Designing a minibinder against a Streptomyces TetR-like protein

The target is a TetR-like C-terminal domain-containing protein from Streptomyces, and the binder is a helical miniprotein of 91 residues. Every complex described here is a model, and every binding outcome is a prediction drawn from it rather than a measurement.

Target sequence: MELEDTGDLRHDLVDYLVVLADLLSTTTGRAMQRVIQSARENPEVALPVNRIFEQRLASLQQVVDHAVARGELPPVDGYFLAEMLTGPVHLYVSRGLHPFTRAEAERITDVVLAGPRHTAG

Starting binder: KKIKREEKIYFDFFEFWLEIFFIILEKVKKKEKKKGNKEAVKELKKLLKDLRKVMKKFDDVDDDDDKVTLIKAATKLITKISKVILKILSS

Co-folded model of the target and the binder:
Amino acid sequence: MELEDTGDLRHDLVDYLVVLADLLSTTTGRAMQRVIQSARENPEVALPVNRIFEQRLASLQQVVDHAVARGELPPVDGYFLAEMLTGPVHLYVSRGLHPFTRAEAERITDVVLAGPRHTAG
Amino acid sequence: KKIKREEKIYFDFFEFWLEIFFIILEKVKKKEKKKGNKEAVKELKKLLKDLRKVMKKFDDVDDDDDKVTLIKAATKLITKISKVILKILSS
């Protein structure tokens, strides 16, 4: 549901990052980030909210596992991969120095995927 | 074609946010009794009902222009919902 698995992990990740950056750049995305931050500061709300995030990470891990089964990647920690992919997007958008385009999403994805592929060899 | 894949990704984010919004609604209903946030909670319930309707329509429409219209409608509702929640949580 969260990340579509088309059989081409690189393409799927690039499409995901493009949309994430677009959302984060809007008034809507900024408002939602403040809501998430406020919710996580409240222990009664933070726990069930964190479980939703964990379910989304488990879904990502499934997509990564399918790519591993296809021989596209060696086994990797999907949680770490998700953080390495999305962290730079947040920085790009918050700094506002350059428009975030598909080229930036491709560059981030290629750098992040190169790590597992190199260490596996 | 690109728009169709991106449209689905947008709605997947919106579904994720809607789940979070409902968790927050259940918490702030308790605050309503203690803090007198009755009008804000009533508005939040209405906006969430409206957003759920928009989200259900996404699966029923095939035309890209209609899907884009639904994304824009959902975006406006999410902004309004976020502002109401932040007002309640800051009170």

The binder's first helix makes most of the contact. Near its beginning, Arg5 and Glu6 form salt bridges with the target. Ile9, Tyr10, Phe13 and Phe14 then cover the patch around the target's Val19 and Leu23, while Phe16, Trp17, Ile20 and Phe21 meet the surface running from target Met32 to Arg56. The third helix lies alongside, against the target's Thr28 to Val35. Each candidate edits the best design so far and is compared with it.

What happens with W17P, in the middle of the first helix? Result: predicted affinity is about the same. The binder's Trp17 lies against target Leu23 and Met32; proline keeps Leu23 and touches Thr28, while binder Phe16 picks up Met32. That sharing may compensate, although proline usually strains a helix. The edit is not kept.

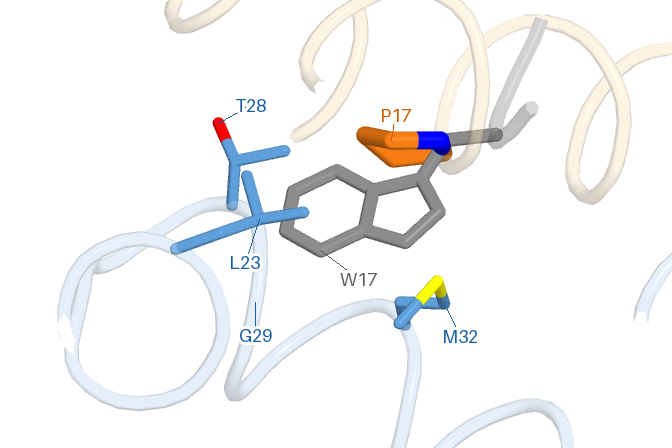
W17P beside target Leu23, Thr28 and Met32, with the old side chain gray, the new one orange and target residues blue. The close-ups each come from a single predicted structure, whose polar contacts are dashed; the description keeps to bonds found in a majority of the models.

Does reversing a charge with E19R matter? Result: the candidate scores level with the starting design, which stays in place. The binder's Glu19 only grazes target Ile52 and Arg56, and arginine just brushes Ile52 and Gln55. Such a peripheral position probably has little stake in either charge.

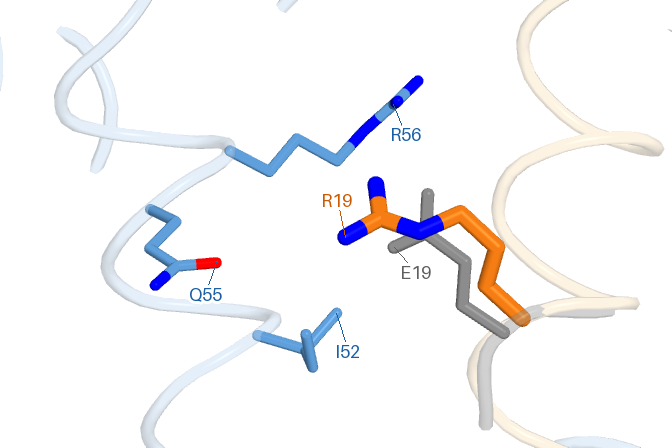
E19R with target Ile52, Gln55 and Arg56.

How do F14V, E19W, F21E and T79M fare together? Result: predicted affinity is far lower, and the edits are dropped. The model finds no reliable placement for the binder, so there are no new contacts to read. Before the edits, binder Phe14 and Phe21 rest on target Leu23 and Met32, and Thr79 hydrogen-bonds to target Thr28. A charge beside nonpolar Met32 is one plausible cost among several.

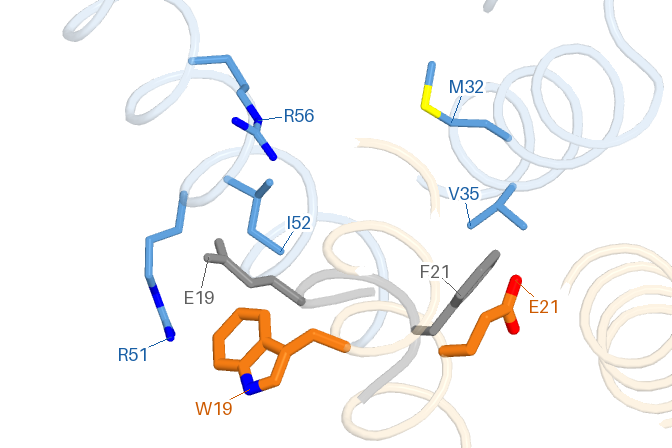
E19W and F21E with target Met32, Val35, Ile52 and Arg56.

What if F16T trades a ring for a small polar side chain? Result: predicted affinity hardly moves. The binder's Phe16 covers target Ile52, Phe53 and Arg56. Threonine retains only Arg56 but hydrogen-bonds to it, which may offset the lost packing. The starting design remains the best so far.

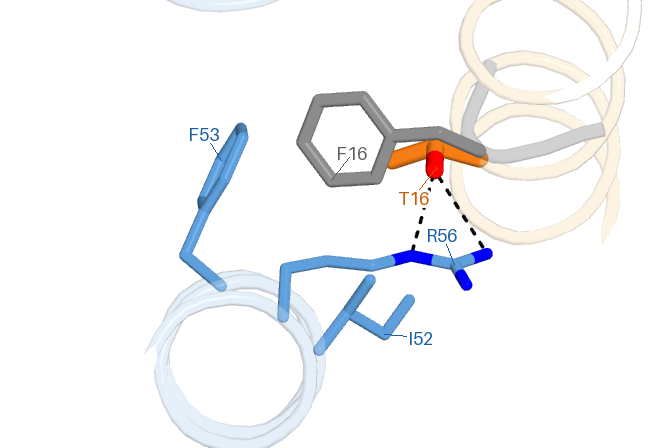
F16T with target Ile52, Phe53 and Arg56.

And F13L with F16K? Result: the pair is disfavored by the calculation and set aside. The binder's Leu13 keeps the phenylalanine's contacts with target Tyr16, Val19, Leu20 and Leu23, and adds Met1. Lys16, however, gives up target Ile52, Phe53 and Arg56 and scarcely reaches Met1. Losing that packing with no hydrogen bond in return seems the likelier cause, though the edits are not separated.

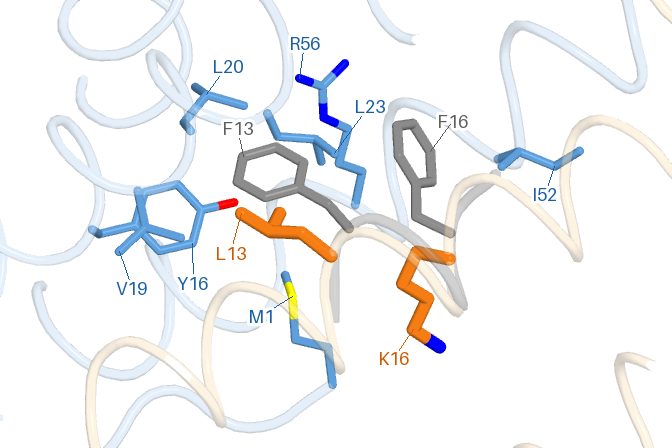
F13L and F16K with target Tyr16, Val19, Leu23, Ile52 and Arg56.

What do K2Q and T75E do, in the first and third helices? Result: predicted affinity increases. The binder's Lys2 sits close to the target's Arg102, positive against positive; neutral glutamine removes that pairing and hydrogen-bonds to target Asp15. Binder Glu75 keeps threonine's packing and backbone hydrogen bond with target Thr28. The visible change is at position 2, but the credit belongs to the pair, and both are carried forward.

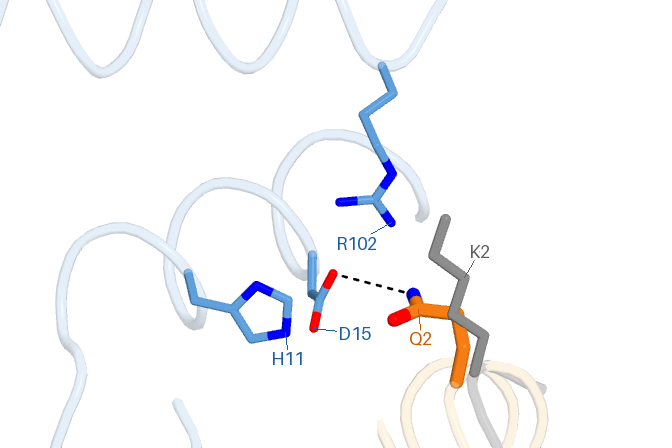
K2Q with target His11, Asp15 and Arg102.

Can methionine stand in for a ring, as in F14M? Result: the candidate is predicted to bind worse, so Phe14 stays. That binder ring lies on target Leu23, whereas methionine finds no lasting partner. Binder Ile20 and Ile24 also lose target Ile36 and Ala39, suggesting that the ring helps seat the helix beyond its own contact.

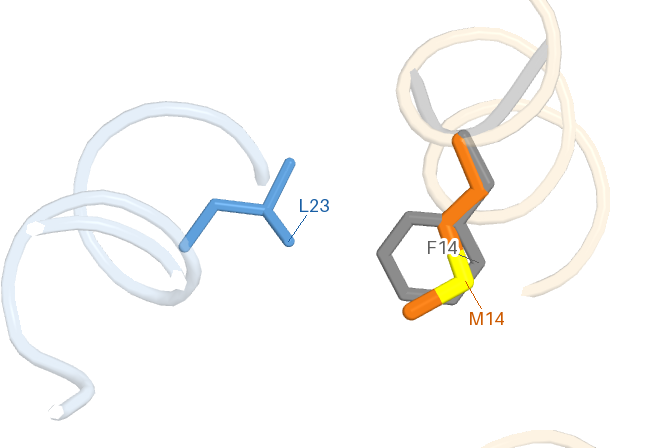
F14M with target Leu23.

What about Q2E with S82A? Result: the calculation shows no real preference, and neither edit is kept. The binder's Glu2 loses glutamine's hydrogen bond to target Asp15 and only skims Arg102, so that bond appears dispensable. In the third helix, alanine rests on target Ala31 just as serine does.

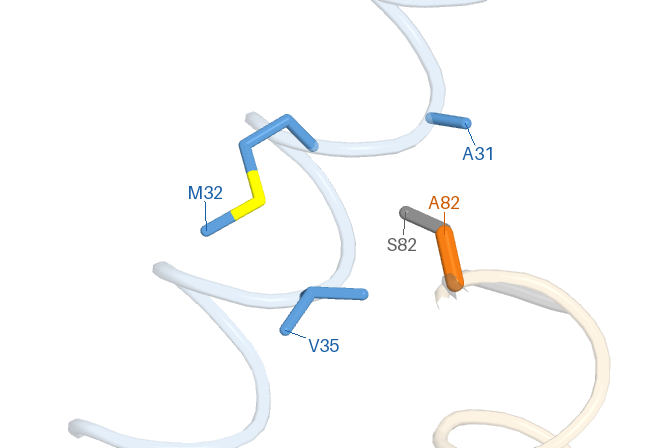
S82A with target Ala31, Met32 and Val35.

How does a different aromatic residue do in W17Y? Result: predicted affinity is essentially unchanged. The binder's Tyr17 covers target Leu23 and Met32 as tryptophan does, so the smaller ring seems sufficient. Binder Phe14 slips off Leu23 and Ile24 off target Ala39 without evident cost. Trp17 is retained.

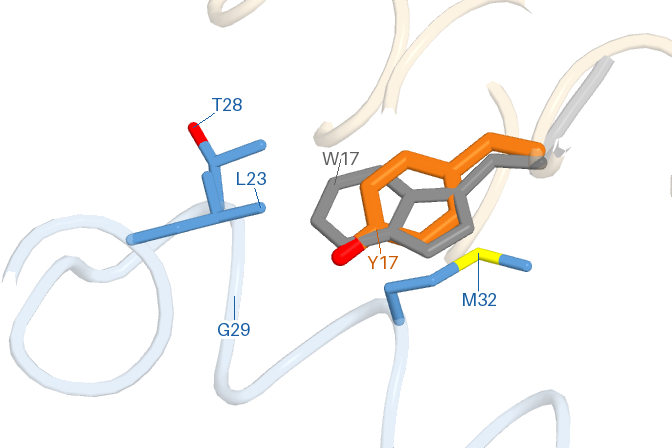
W17Y with target Leu23, Gly29 and Met32.

What comes of combining F13Y, F16W, K31L and I78V? Result: predicted affinity decreases sharply, and all are discarded. The binder's Tyr13 loses target Tyr16 and brings a hydroxyl to a largely nonpolar patch, while Leu31 forfeits lysine's salt bridge with target Glu44. Binder Trp16 keeps the same partners, and Val78 adds target Met32, but Glu75 loses its backbone hydrogen bond to target Thr28. Several losses may be adding up.

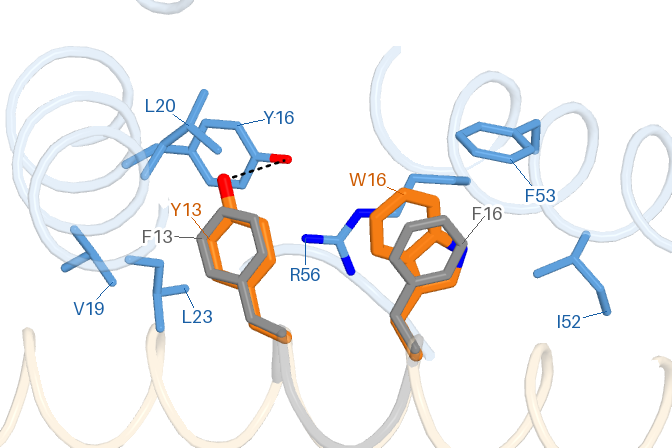
F13Y and F16W with target Tyr16, Val19, Leu23, Ile52 and Phe53.

Suppose the edits are F21E and E75R: what then? Result: the candidate scores far below the best design so far and is dropped. The binder's Glu21 abandons target Met32, which phenylalanine covers. Binder Arg75 keeps the backbone hydrogen bond to target Thr28 but no longer packs there. Both candidates with F21E fare very poorly, suggesting that a carboxylate is ill suited here, although neither isolates it.

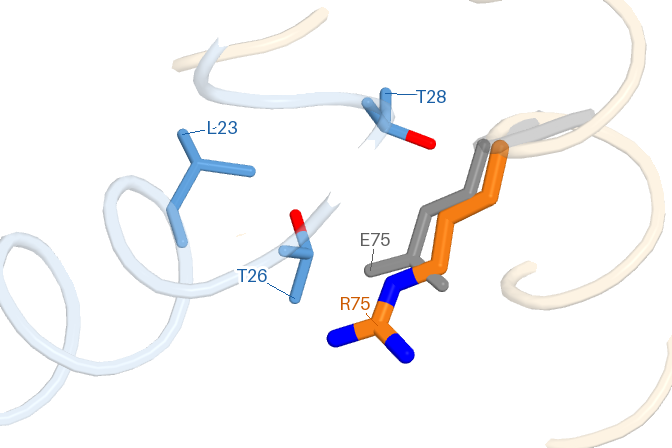
E75R with target Leu23, Thr26 and Thr28.

Where do I9L, E19K, I24V and K27G lead, all along the first helix? Result: predicted affinity is lower, and none is adopted. The binder's Leu9 loses target Tyr16, Lys19 has no stable contact, and Gly27 barely reaches target Glu44 and Val45, where lysine packs. Binder Val24 actually adds target Val35 and Val45. Thinner packing at positions 9 and 27, along with glycine's tendency to loosen helices, could outweigh that gain.

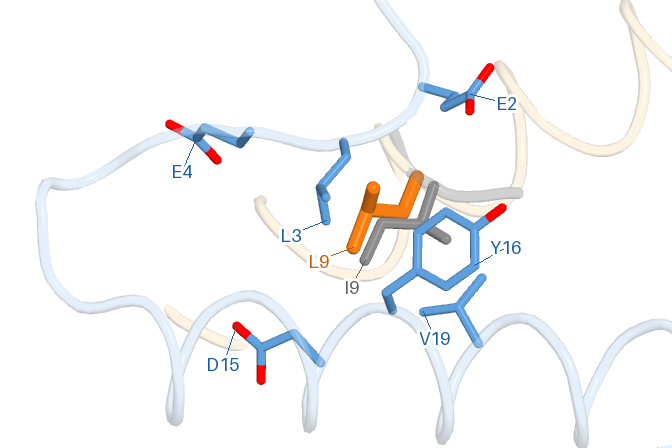
I9L with target Asp15, Tyr16 and Val19.

What is the effect of Y10V with I78L? Result: the calculation disfavors the pair, so it goes no further. The binder's Tyr10 spans target Val19 and Leu23 and hydrogen-bonds to Asp22; the short valine reaches only Val19. Binder Leu78 still meets target Thr28, making position 10 the likelier source. Binder Trp17 also loses target Leu23.

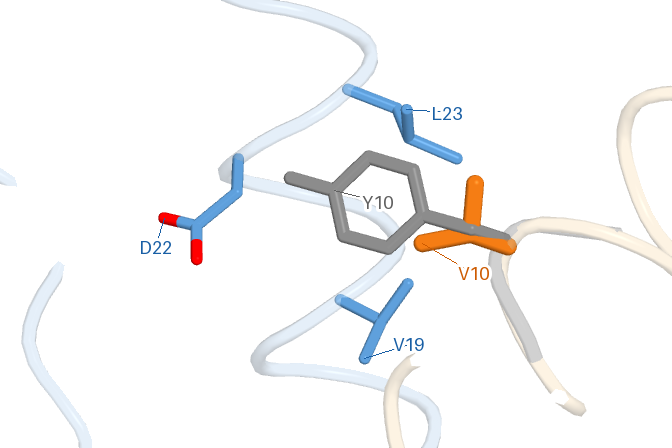
Y10V with target Val19, Asp22 and Leu23.

How about E15P, I20F, K27N and L89I? Result: this candidate is predicted to bind worse and is left behind. The binder's Phe20 exchanges target Met32 and Phe53 for Val49 and Ile52, and Pro15 puts a helix-straining residue where glutamate grazes target Arg56. Binder Asn27 gains a hydrogen bond to target Asn42, but Ile89 draws back from target Ser38 and Glu75 leaves target Thr28. The helices may sit less well, with no single edit clearly responsible.

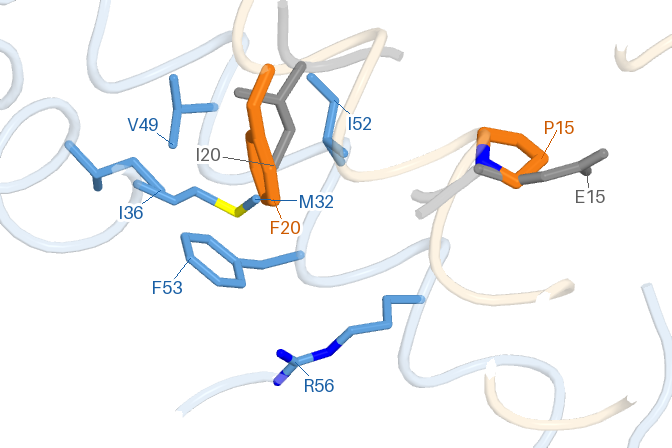
I20F and E15P with target Met32, Ile36, Val49, Ile52 and Arg56.

What does a branched side chain do in W17I? Result: predicted affinity decreases, and tryptophan stays. The binder's Ile17 holds target Met32 but loses Leu23, while binder Ile20 and Phe21 come away from Met32. Proline and tyrosine both keep Leu23 at no predicted cost, so reaching that residue may matter more at position 17 than size does.

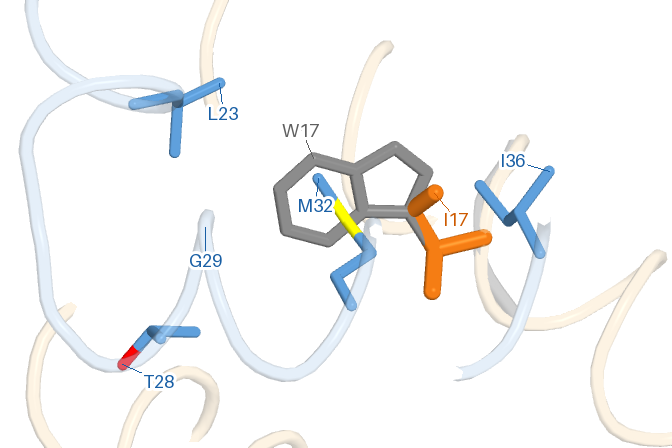
W17I with target Leu23, Met32 and Ile36.

What follows from Y10F, E15K, E19A and L86E? Result: the set scores below the best design so far and is not retained. The binder's Phe10 keeps its packing but cannot hydrogen-bond to target Asp22, while positions 15 and 19 have little contact before or after. Binder Glu86 gains a salt bridge with target Arg34 but gives up leucine's packing on Arg34 and Val35. Binder Glu75 and Thr79 also lose their hydrogen bonds to target Thr28, so the third helix may be part of the problem.

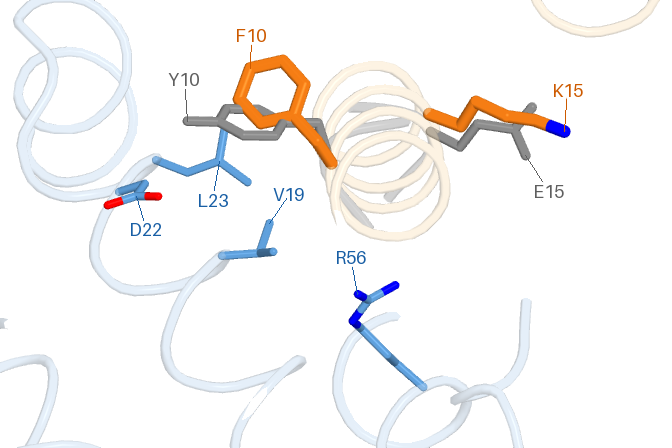
Y10F and E15K with target Val19, Asp22, Leu23 and Arg56.

How does methionine fare in F21M? Result: predicted affinity is higher, and the edit is carried forward. The binder's Met21 rests on target Met32 just as phenylalanine does, and binder Lys27 gains target Pro48. A flexible nonpolar chain may fit this spot more comfortably than a rigid ring, but the contacts alone say little about why.

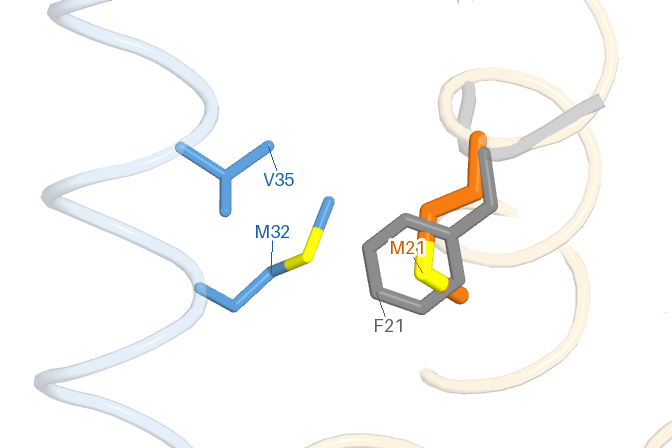
F21M with target Met32 and Val35.

What do D12F, F13L, E19K and S82A do as a group? Result: they are favored by the calculation, and all are kept. The binder's Asp12 has a salt bridge to target Arg56 and a backbone hydrogen bond with target Glu2, but also sits near Glu2's negative charge. Phenylalanine gives up both bonds, removes the repulsion, and spreads over target Met1, Glu2, Leu3 and Ser59. Binder Leu13 trades target Leu23 for Arg56, Lys19 adds target Met1, and Ala82 only lightly touches target Ala31. The other edits have each appeared in level or poorer candidates, which points toward D12F without isolating it.

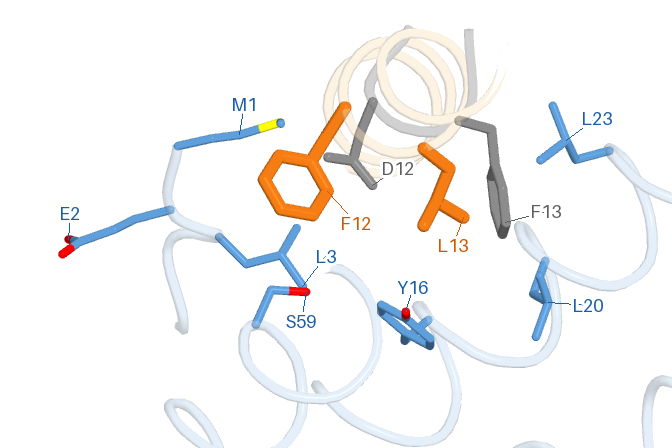
F13L and D12F with target Met1, Glu2, Leu3, Tyr16 and Ser59.

What happens with F12L, F16Y, I20Q and K27R? Result: predicted affinity is much lower, and the edits are dropped. The binder's Gln20 hydrogen-bonds to the backbone of target Val49 but loses isoleucine's packing on Met32, Ile36 and Phe53. Binder Leu12 loses target Glu2 and Ser59, Tyr16 gains a hydrogen bond to Ser59, and Arg27 shifts from target Val45 to Pro48. A polar amide in that hydrophobic pocket is the leading suspect, and the new hydrogen bonds do not appear to make up for the losses.

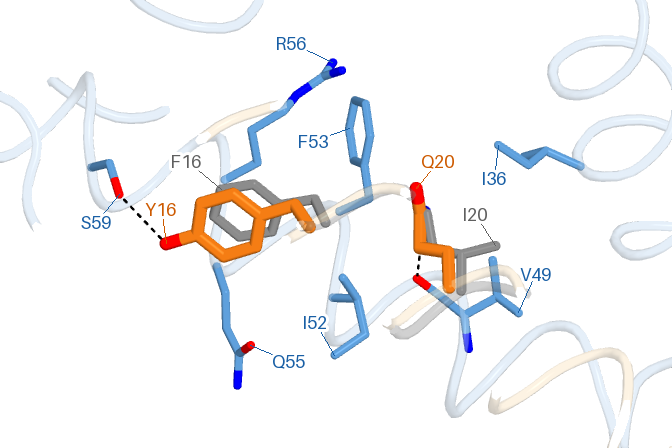
I20Q and F16Y with target Ile36, Val49, Ile52, Phe53 and Ser59.

The best design overall carries K2Q, D12F, F13L, E19K, F21M, T75E and S82A. It is predicted to bind far better than the starting design, and its interface is modelled with confidence.

Final binder: KQIKREEKIYFFLFEFWLKIMFIILEKVKKKEKKKGNKEAVKELKKLLKDLRKVMKKFDDVDDDDDKVTLIKAAEKLITKIAKVILKILSS

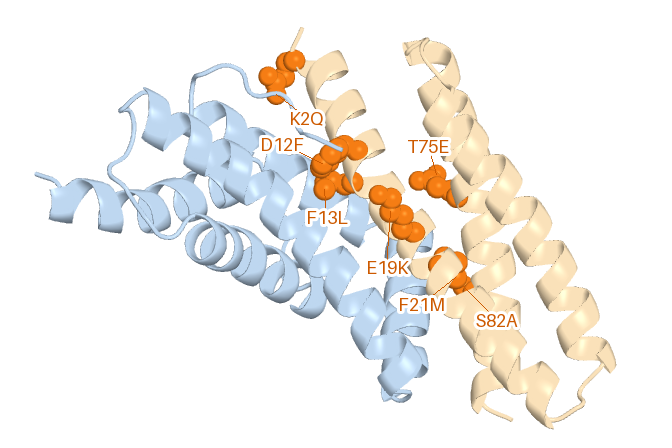
The whole final complex, with the target pale blue, the binder pale orange and side chains that differ from the start as orange spheres.

So what does this target want from a binder? The predictions favor a long nonpolar face on the first helix. Binder Ile9, Tyr10, Leu13 and Phe14 cover the patch formed by target Tyr16, Val19, Leu20 and Leu23, with rings favored at 10 and 14. Position 17 should reach target Leu23, as tryptophan and tyrosine do. Isoleucine at 20 fills the pocket among target Met32, Ile36, Val49, Ile52 and Phe53, and methionine is preferred to phenylalanine at 21. Binder position 16 accepts phenylalanine or a hydrogen-bonding threonine.

Around that core, the favored designs have phenylalanine at binder position 12 against the target's N-terminus, no positive charge at 2 beside target Arg102, and the salt bridges of binder Arg5 and Glu6. The third helix stays against target Thr28 and Val35, with nonpolar side chains at binder positions 78, 85 and 86. Binder position 19 tolerates either charge.

The calculations argue against methionine at binder position 14 and isoleucine at 17. With less certainty, because the edits come in groups, they also discourage polar or charged side chains at 20 and 21, lysine at 16, valine at 10, and giving up broad nonpolar packing for a lone hydrogen bond or salt bridge at 20 or 86.